Scientist: The target is the TubC N-terminal docking domain-containing protein from Sporolactobacillus putidus.

Target sequence: MENMNADEIIRSAEKEGCALSVENGYLKGSKQIPSRLMESLKANKQSIIEYLSRDSKARAAGFMVGVPGELYTLSVSRRADIFIEQINGVWTAYRSTYITGRPVNAYSKTIATGETLDYVLMKAKGYLQYIDRFRQRKRK

Starting nanobody: QVQLVESGGGLVQAGGSLRLSCAASGFISSDALWYWYRQAPGKEREWVAAIDAGTGITEYADSVKGRFTISRDNAKNTVYLQMNSLKPEDTAVYYCYVRDNGDYWGQGTQVTVSA

Predicted complex (target, then binder):
């Protein structure tokens, strides 16, 4: 019962010169998909599509790609960032803050956890709108 | 546009030392902020150290103060983390991060400290 995960399948295809992508909901290769990978691709099609869609979803929500498919980031100030990644298989958005010149100097605060990247991106976007509302009030 | 590559990780016994390097493969401004983060399995990323390239000011998380030293080679676009008196609790993937007109992350280097 050994199953390759989506990342392993994608990397295995790339080693043979086949770049995988998603177009209109369909999984595509830049050339013919290696026959030895076809069973793994079929068994994992939905997870591969989800994996390959992560970067564009994060960018559409206003996040930068820190590590493709794995980590999405946004600076909220010079000393604070929002990170989005999976922790123990659970999508987690959290704020990481540090305070320079102080003995107690680093902490994080979870914004949201969820089963899907879509859910966590939605919650992080709401958090950003909340922060932006305070910034607009202060500038008036 | 900028790629960061960490190196120097490995397996070491408690009390030992390692030196991590992070090299950038593109333009980084002379006043960029360079960071080391670490992440143990199942935990959020933990800030470890920072250096302000413009001022040379360094900062450390309390858990590593006195044991770790961040430094920068101005000529080589490279930042180091000297890790002394290592403890099993320091076991993690160590990531280089640069904040300079964008967020740039390395892929990480594994540090494993055995009892």
């Amino acid at each position: 019962m050994e199953n390759m995960n989506a990342d392993e399948i994608i990397r295995s295809a790339e080693k043979e010169g086949c770049a995988l992508s998603v177009e209109n909901g369909y999984l595509k290769g830049s050339k013919q998909i290696p026959s030895r990978l076809m069973e793994s691709l079929k068994a994992n099609k939905q997870s591969i599509i989800e994996y390959l869609s992560r970067d564009s979803k994060a960018r559409a929500a206003g996040f930068m790609v820190g590590v493709p498919g794995e980590l999405y980031t946004l600076s909220v100030s010079r000393r604070a960032d929002i990170f989005i990644e999976q922790i123990n298989g659970v999508w987690t958005a959290y704020r990481s803050t540090y305070i320079t010149g102080r003995p107690v100097n680093a902490y994080s605060k979870t914004i949201a956890t969820g089963e899907t990247l879509d859910y966590v991106l939605m919650k992080a976007k709401g958090y950003l709108q909340y922060i932006d509302r305070f910034r607009q009030r202060k500038r008036k | 546009q900028v790629q960061l590559v960490e190196s120097g990780g490995g397996l070491v016994q408690a009390g030992g030392s390692l030196r991590l390097s992070c090299a950038a493969s593109g333009f980084i401004s002379s006043d960029a902020l360079w960071y080391w983060y670490r992440q143990a399995p199942g935990k959020e990323r933990e800030w470890v150290a920072a250096i302000d390239a413009g001022t040379g000011i360094t900062e450390y998380a309390d858990s590593v103060k006195g044991r770790f030293t961040i430094s920068r080679d101005n000529a080589k676009n490279t930042v180091y983390l000297q890790m002394n008196s290592l403890k099993p609790e320091d076991t993690a993937v160590y990531y280089c991060y640069v904040r300079d007109n964008g967020d740039y992350w390395g892929q990480g280097t594994q540090v494993t400290v055995s009892a």

All structures and binding changes here are computed from predicted interfaces rather than measured.

Numbering each chain sequentially, what happens when we swap the binder's tyrosine 35 to leucine, in CDR1?

Colleague: That is predicted to boost binding greatly. The starting nanobody has no reliable placement on the target, whereas this mutant settles with Leu35 against the target's Tyr98. A smaller hydrophobic side chain probably fits better beside that ring. This becomes the current lead.

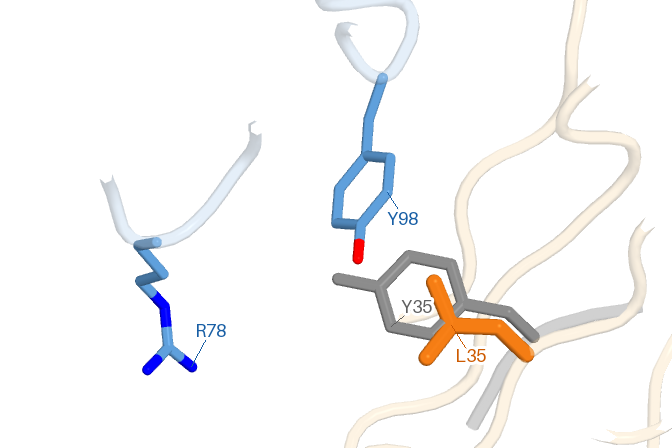
Tyrosine 35 to leucine, with the old side chain gray, the new one orange, and target residues Arg78 and Tyr98 blue. Each close-up shows one of several predicted models, with close polar atoms joined by dashes; only those that persist from model to model count as bonds in the text.

Scientist: What about leucine 35 to methionine?

Colleague: The predicted effect is strongly negative. Leucine rests on the target's Tyr98, but methionine leaves the binding arrangement uncertain. Both are hydrophobic, so shape seems to matter. Leu35 stays.

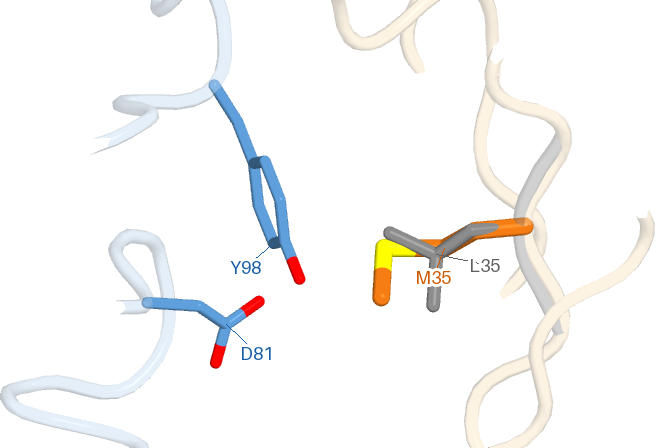
Leucine 35 to methionine, overlaid on the earlier pose near target Asp81 and Tyr98.

Scientist: In CDR3, how does arginine 99 to lysine fare?

Colleague: It is predicted to be tolerated, with essentially no change. Lysine keeps arginine's salt bridge to the target's Asp81 and hydrogen bonds to its Ser75 and Ser77 backbone, but not to its Arg78 backbone. The nanobody shifts, gaining a salt bridge from its Asp31 to target Arg78 while its Tyr37 and Gln39 lose contacts. These changes may cancel out, and the current lead keeps arginine.

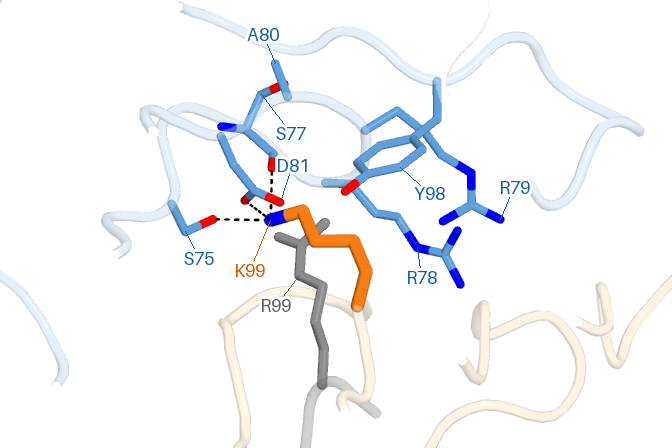
Arginine 99 to lysine, with target Ser75, Ser77, Arg78 and Asp81.

Scientist: And aspartate 103 to arginine, in the same loop?

Colleague: The modelled interface deteriorates sharply. Both side chains touch the target's Met64, but the hydrogen bond moves from its Thr73 to its Ser75, and binder Glu59 loses a salt bridge to target Arg79. A second positive charge near the binder's Arg99 may be unwelcome. The swap is dropped.

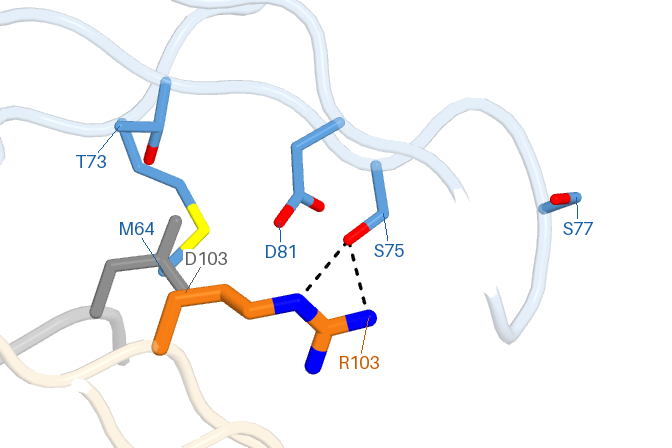
Aspartate 103 to arginine, with target Met64, Thr73 and Ser75.

Scientist: What does tyrosine 97 to lysine do, also in CDR3?

Colleague: It is computed to be highly unfavorable. Tyr97 lies against the target's Asp81, and although lysine could in principle pair with that acid, no dependable complex emerges. The broad ring may supply packing that a flexible chain cannot, and it stays.

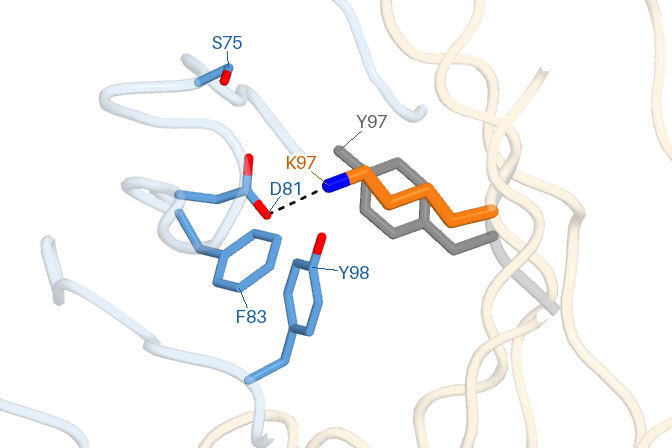
Tyrosine 97 to lysine, with target Ser75, Asp81, Phe83 and Tyr98.

Scientist: Back in CDR1, what about leucine 33 to glutamate?

Colleague: That is predicted to diminish binding greatly, and it is not kept. Leu33 only grazes the target's Arg78 and Tyr98, yet the mutant cannot be placed with confidence. Such light contacts don't explain so large an effect.

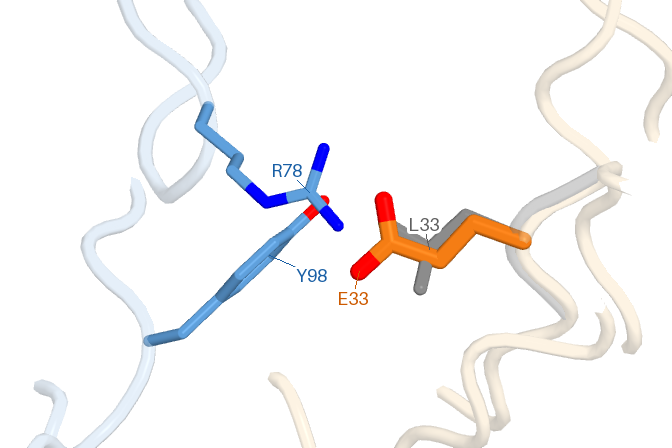
Leucine 33 to glutamate, overlaid on the earlier pose near target Arg78 and Tyr98.

Scientist: Suppose we combine arginine 99 to tyrosine with aspartate 103 to tryptophan?

Colleague: The pair is predicted to be very damaging, with no settled binding mode. Tyrosine cannot reproduce the salt bridge to target Asp81, and tryptophan might crowd target Met64 and Thr73. Their effects can't be separated, and neither is kept.

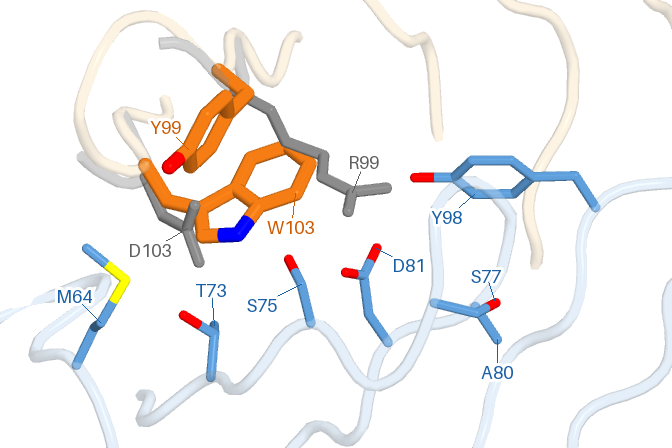
Arginine 99 to tyrosine and aspartate 103 to tryptophan, overlaid on the earlier pose near target Met64, Thr73, Ser75 and Asp81.

Scientist: And arginine 99 to asparagine alone?

Colleague: The predicted effect is strongly negative, and the nanobody's position becomes uncertain. Asparagine can form hydrogen bonds, but it probably lacks the reach and charge to engage the target's Asp81 and the backbone of its Ser77 and Arg78. Arginine stays.

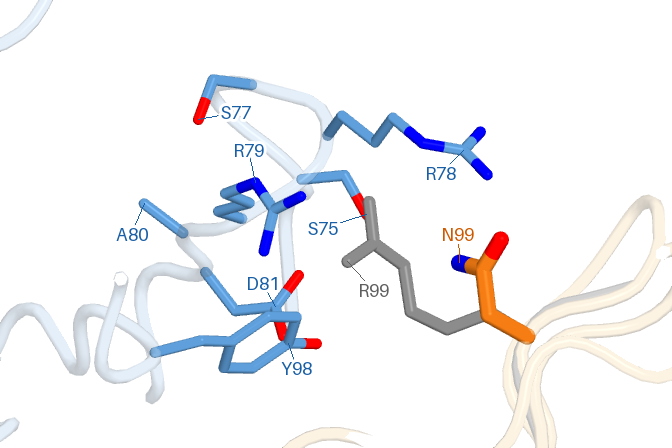
Arginine 99 to asparagine, overlaid on the earlier pose near target Ser75, Ser77, Arg78 and Asp81.

Scientist: How about leucine 35 to tyrosine, with glycine 102 to lysine in CDR3?

Colleague: That mutant is computed to be very unfavorable and is set aside. It has no reliable pose, whereas the current lead has Leu35 on target Tyr98 and Gly102 brushing target Met64. Restoring the starting tyrosine could account for this, so we learn little about the lysine.

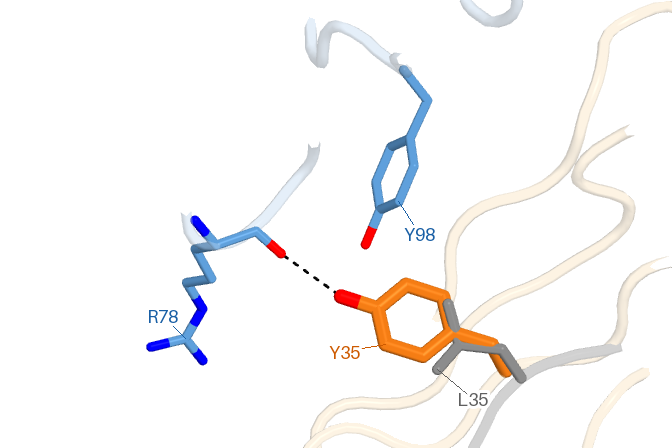
Leucine 35 to tyrosine, with target Arg78 and Tyr98.

Scientist: What happens with aspartate 103 to isoleucine?

Colleague: The modelled interface improves. Aspartate's hydrogen bond to the target's Thr73 goes, but isoleucine nestles against both that residue and target Met64, while binder Trp105 picks up a hydrogen bond to the threonine. This patch of strands appears to suit an aliphatic side chain. Ile103 joins Leu35 in the current lead.

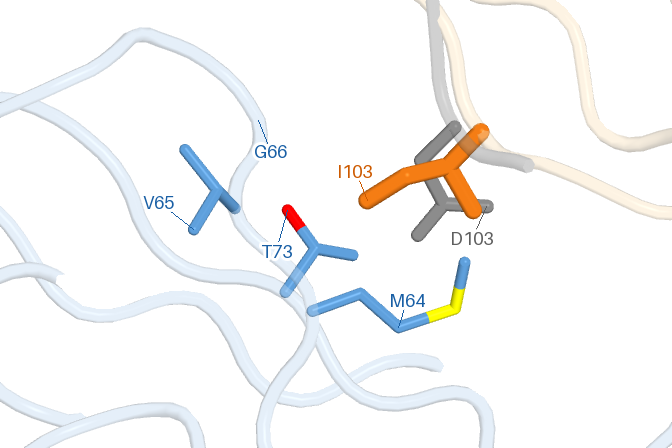
Aspartate 103 to isoleucine, with target Met64, Val65, Gly66 and Thr73.

Scientist: From there, what about leucine 35 to tyrosine, plus isoleucine 57 to tyrosine in CDR2?

Colleague: Together they are predicted to diminish binding severely, leaving no convincing placement. Binder Ile57 has no consistent contact to lose, so suspicion falls on replacing leucine beside the target's Tyr98, though this mutant doesn't isolate that. Both swaps are dropped.

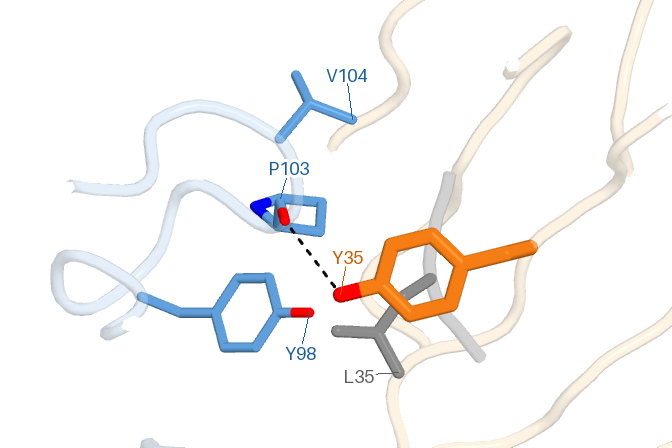
Leucine 35 to tyrosine, with target Tyr98, Pro103 and Val104.

Scientist: And glutamate 59 to aspartate, in CDR2?

Colleague: The modelled interface deteriorates markedly. Glutamate forms a salt bridge with the target's Arg79 and a hydrogen bond with its Thr100. The shorter aspartate instead bonds to the backbone of target Thr100 and Gly101, while binder Tyr37 and Glu44 lose hydrogen bonds to target Ser96 and Thr110. Shortening the side chain may disturb the wider fit, so Glu59 stays.

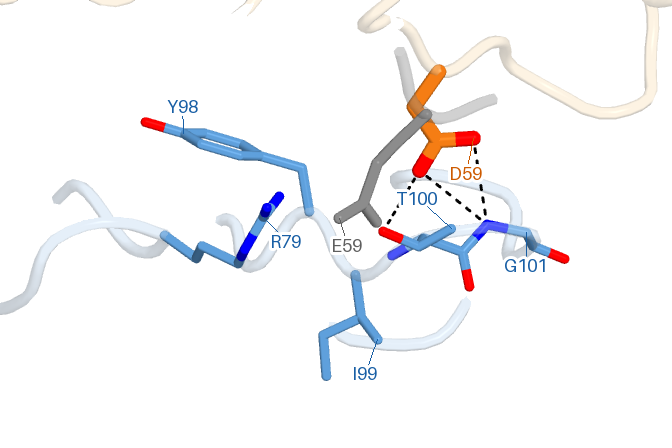
Glutamate 59 to aspartate, with target Arg79, Thr100 and Gly101.

Scientist: What do leucine 35 to isoleucine and tyrosine 97 to glutamate do together?

Colleague: They are computed to be strongly unfavorable, and no trustworthy pose remains. Tyr97 touches the target's Phe83 and hydrogen-bonds to its Asp81, which glutamate might repel. Isoleucine's branching may also fit target Tyr98 less well. Either could be responsible, and neither is kept.

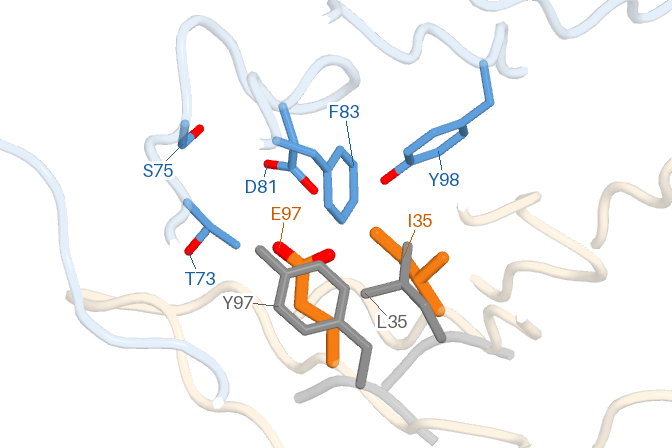
Tyrosine 97 to glutamate and leucine 35 to isoleucine, with target Asp81, Phe83 and Tyr98.

Scientist: How does glutamate 59 to isoleucine fare alongside arginine 99 to glutamate?

Colleague: The predicted effect is heavily negative, with the binding mode unresolved. The swaps remove the salt-bridge partners of target Arg79 and Asp81, and would put an acid near the latter. Repulsion is plausible but not isolated here. The current lead stands.

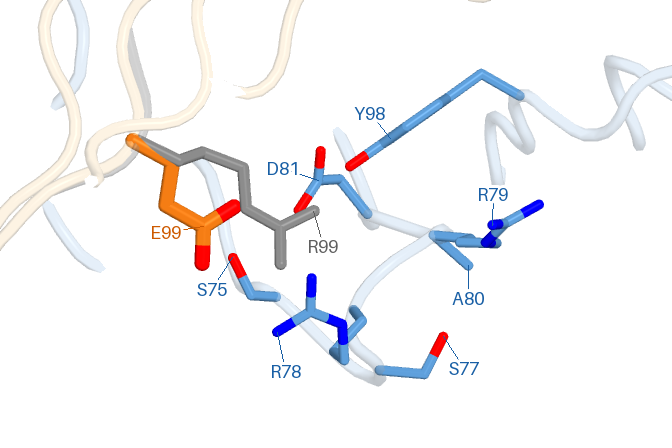
Arginine 99 to glutamate, overlaid on the earlier pose near target Ser75, Arg78 and Asp81.

Scientist: What about aspartate 52 to asparagine, in CDR2?

Colleague: It is predicted to be very damaging. Asp52 forms a salt bridge with the target's Arg78, and with asparagine the nanobody has no assured position. The two are nearly the same size, which points to charge as the important feature. Aspartate stays.

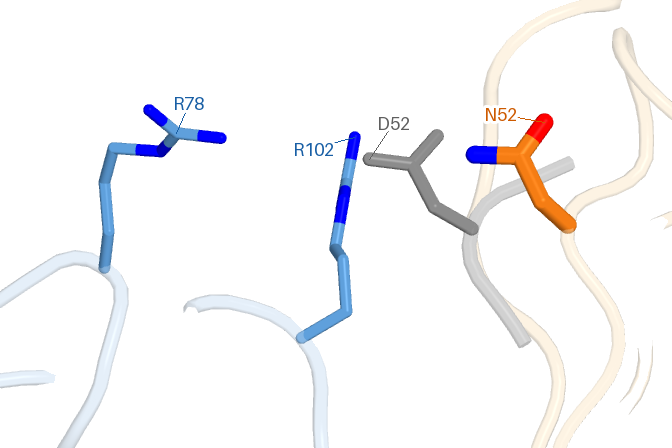
Aspartate 52 to asparagine, with target Arg78 and Arg102.

Scientist: And arginine 99 to lysine with isoleucine 103 to leucine?

Colleague: That pair is predicted to be advantageous. Lys99 preserves the salt bridge to target Asp81 and the hydrogen bonds to target Ser75, Ser77 and Arg78. Leu103 still touches the target's Met64 and Thr73 and now reaches its Leu74 and Ser75. Binder Glu59 loses its salt bridge to target Arg79, so that link seems dispensable. Broader packing may help, but leucine is not tested alone, so the credit belongs to the pair. Both enter the current lead.

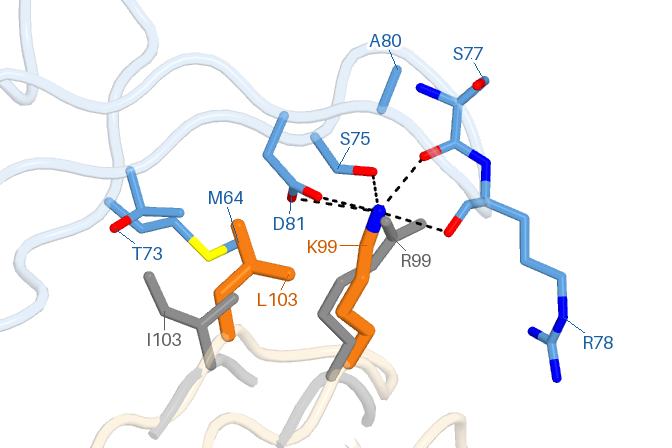
Arginine 99 to lysine and isoleucine 103 to leucine, with target Met64, Thr73, Ser75 and Asp81.

Scientist: What about glutamate 59 to histidine with lysine 99 to glutamine?

Colleague: The modelled interface deteriorates greatly. Glu59 lies against the target's Tyr98 and Thr100, whereas histidine only skims its Ile99. The binder's Gln99 hydrogen-bonds to target Asp81 and Tyr98 but gives up lysine's salt bridge and backbone bonds. Both losses may contribute, and neither swap is kept.

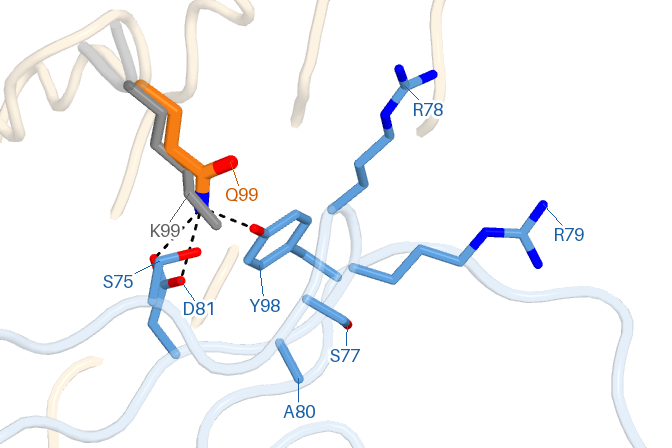
Lysine 99 to glutamine, with target Ser75, Ser77, Arg78, Asp81 and Tyr98.

Scientist: Which design comes out best overall?

Colleague: The one carrying tyrosine 35 to leucine, arginine 99 to lysine and aspartate 103 to leucine. Its interface is confidently modelled, and it is predicted to bind far better than the start.

Final sequence: QVQLVESGGGLVQAGGSLRLSCAASGFISSDALWLWYRQAPGKEREWVAAIDAGTGITEYADSVKGRFTISRDNAKNTVYLQMNSLKPEDTAVYYCYVKDNGLYWGQGTQVTVSA

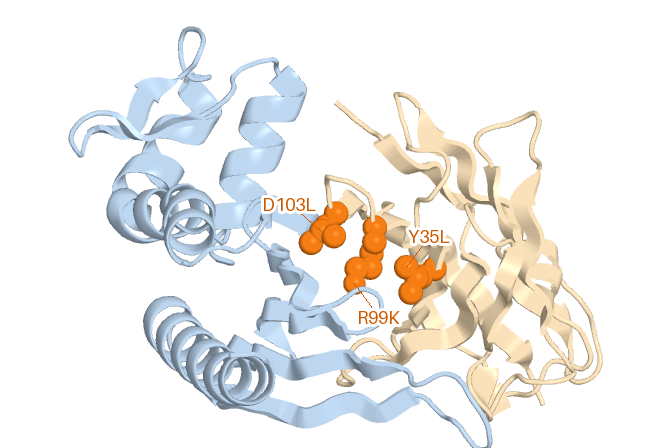
The whole final complex, with the target pale blue, the binder pale orange and side chains that differ from the start as orange spheres.

Scientist: So what does this target want from a binder?

Colleague: The predictions favor leucine at binder position 35 against target Tyr98, and leucine or isoleucine at 103 over target Met64 and Thr73. They favor lysine or arginine at 99 and tyrosine at 97, both meeting target Asp81. In CDR2, they prefer aspartate at 52 for target Arg78 and glutamate at 59 beside target Thr100. The binder's framework residues Tyr37, Gln39, Glu44, Arg45, Trp47 and Trp105 also contact the target's strands, though no swap tests them.

On the binder, the predictions argue against tyrosine or methionine at 35, glutamate at 33, lysine at 97, arginine at 103, a shorter acid at 59, and losing the charge at 52 or 99.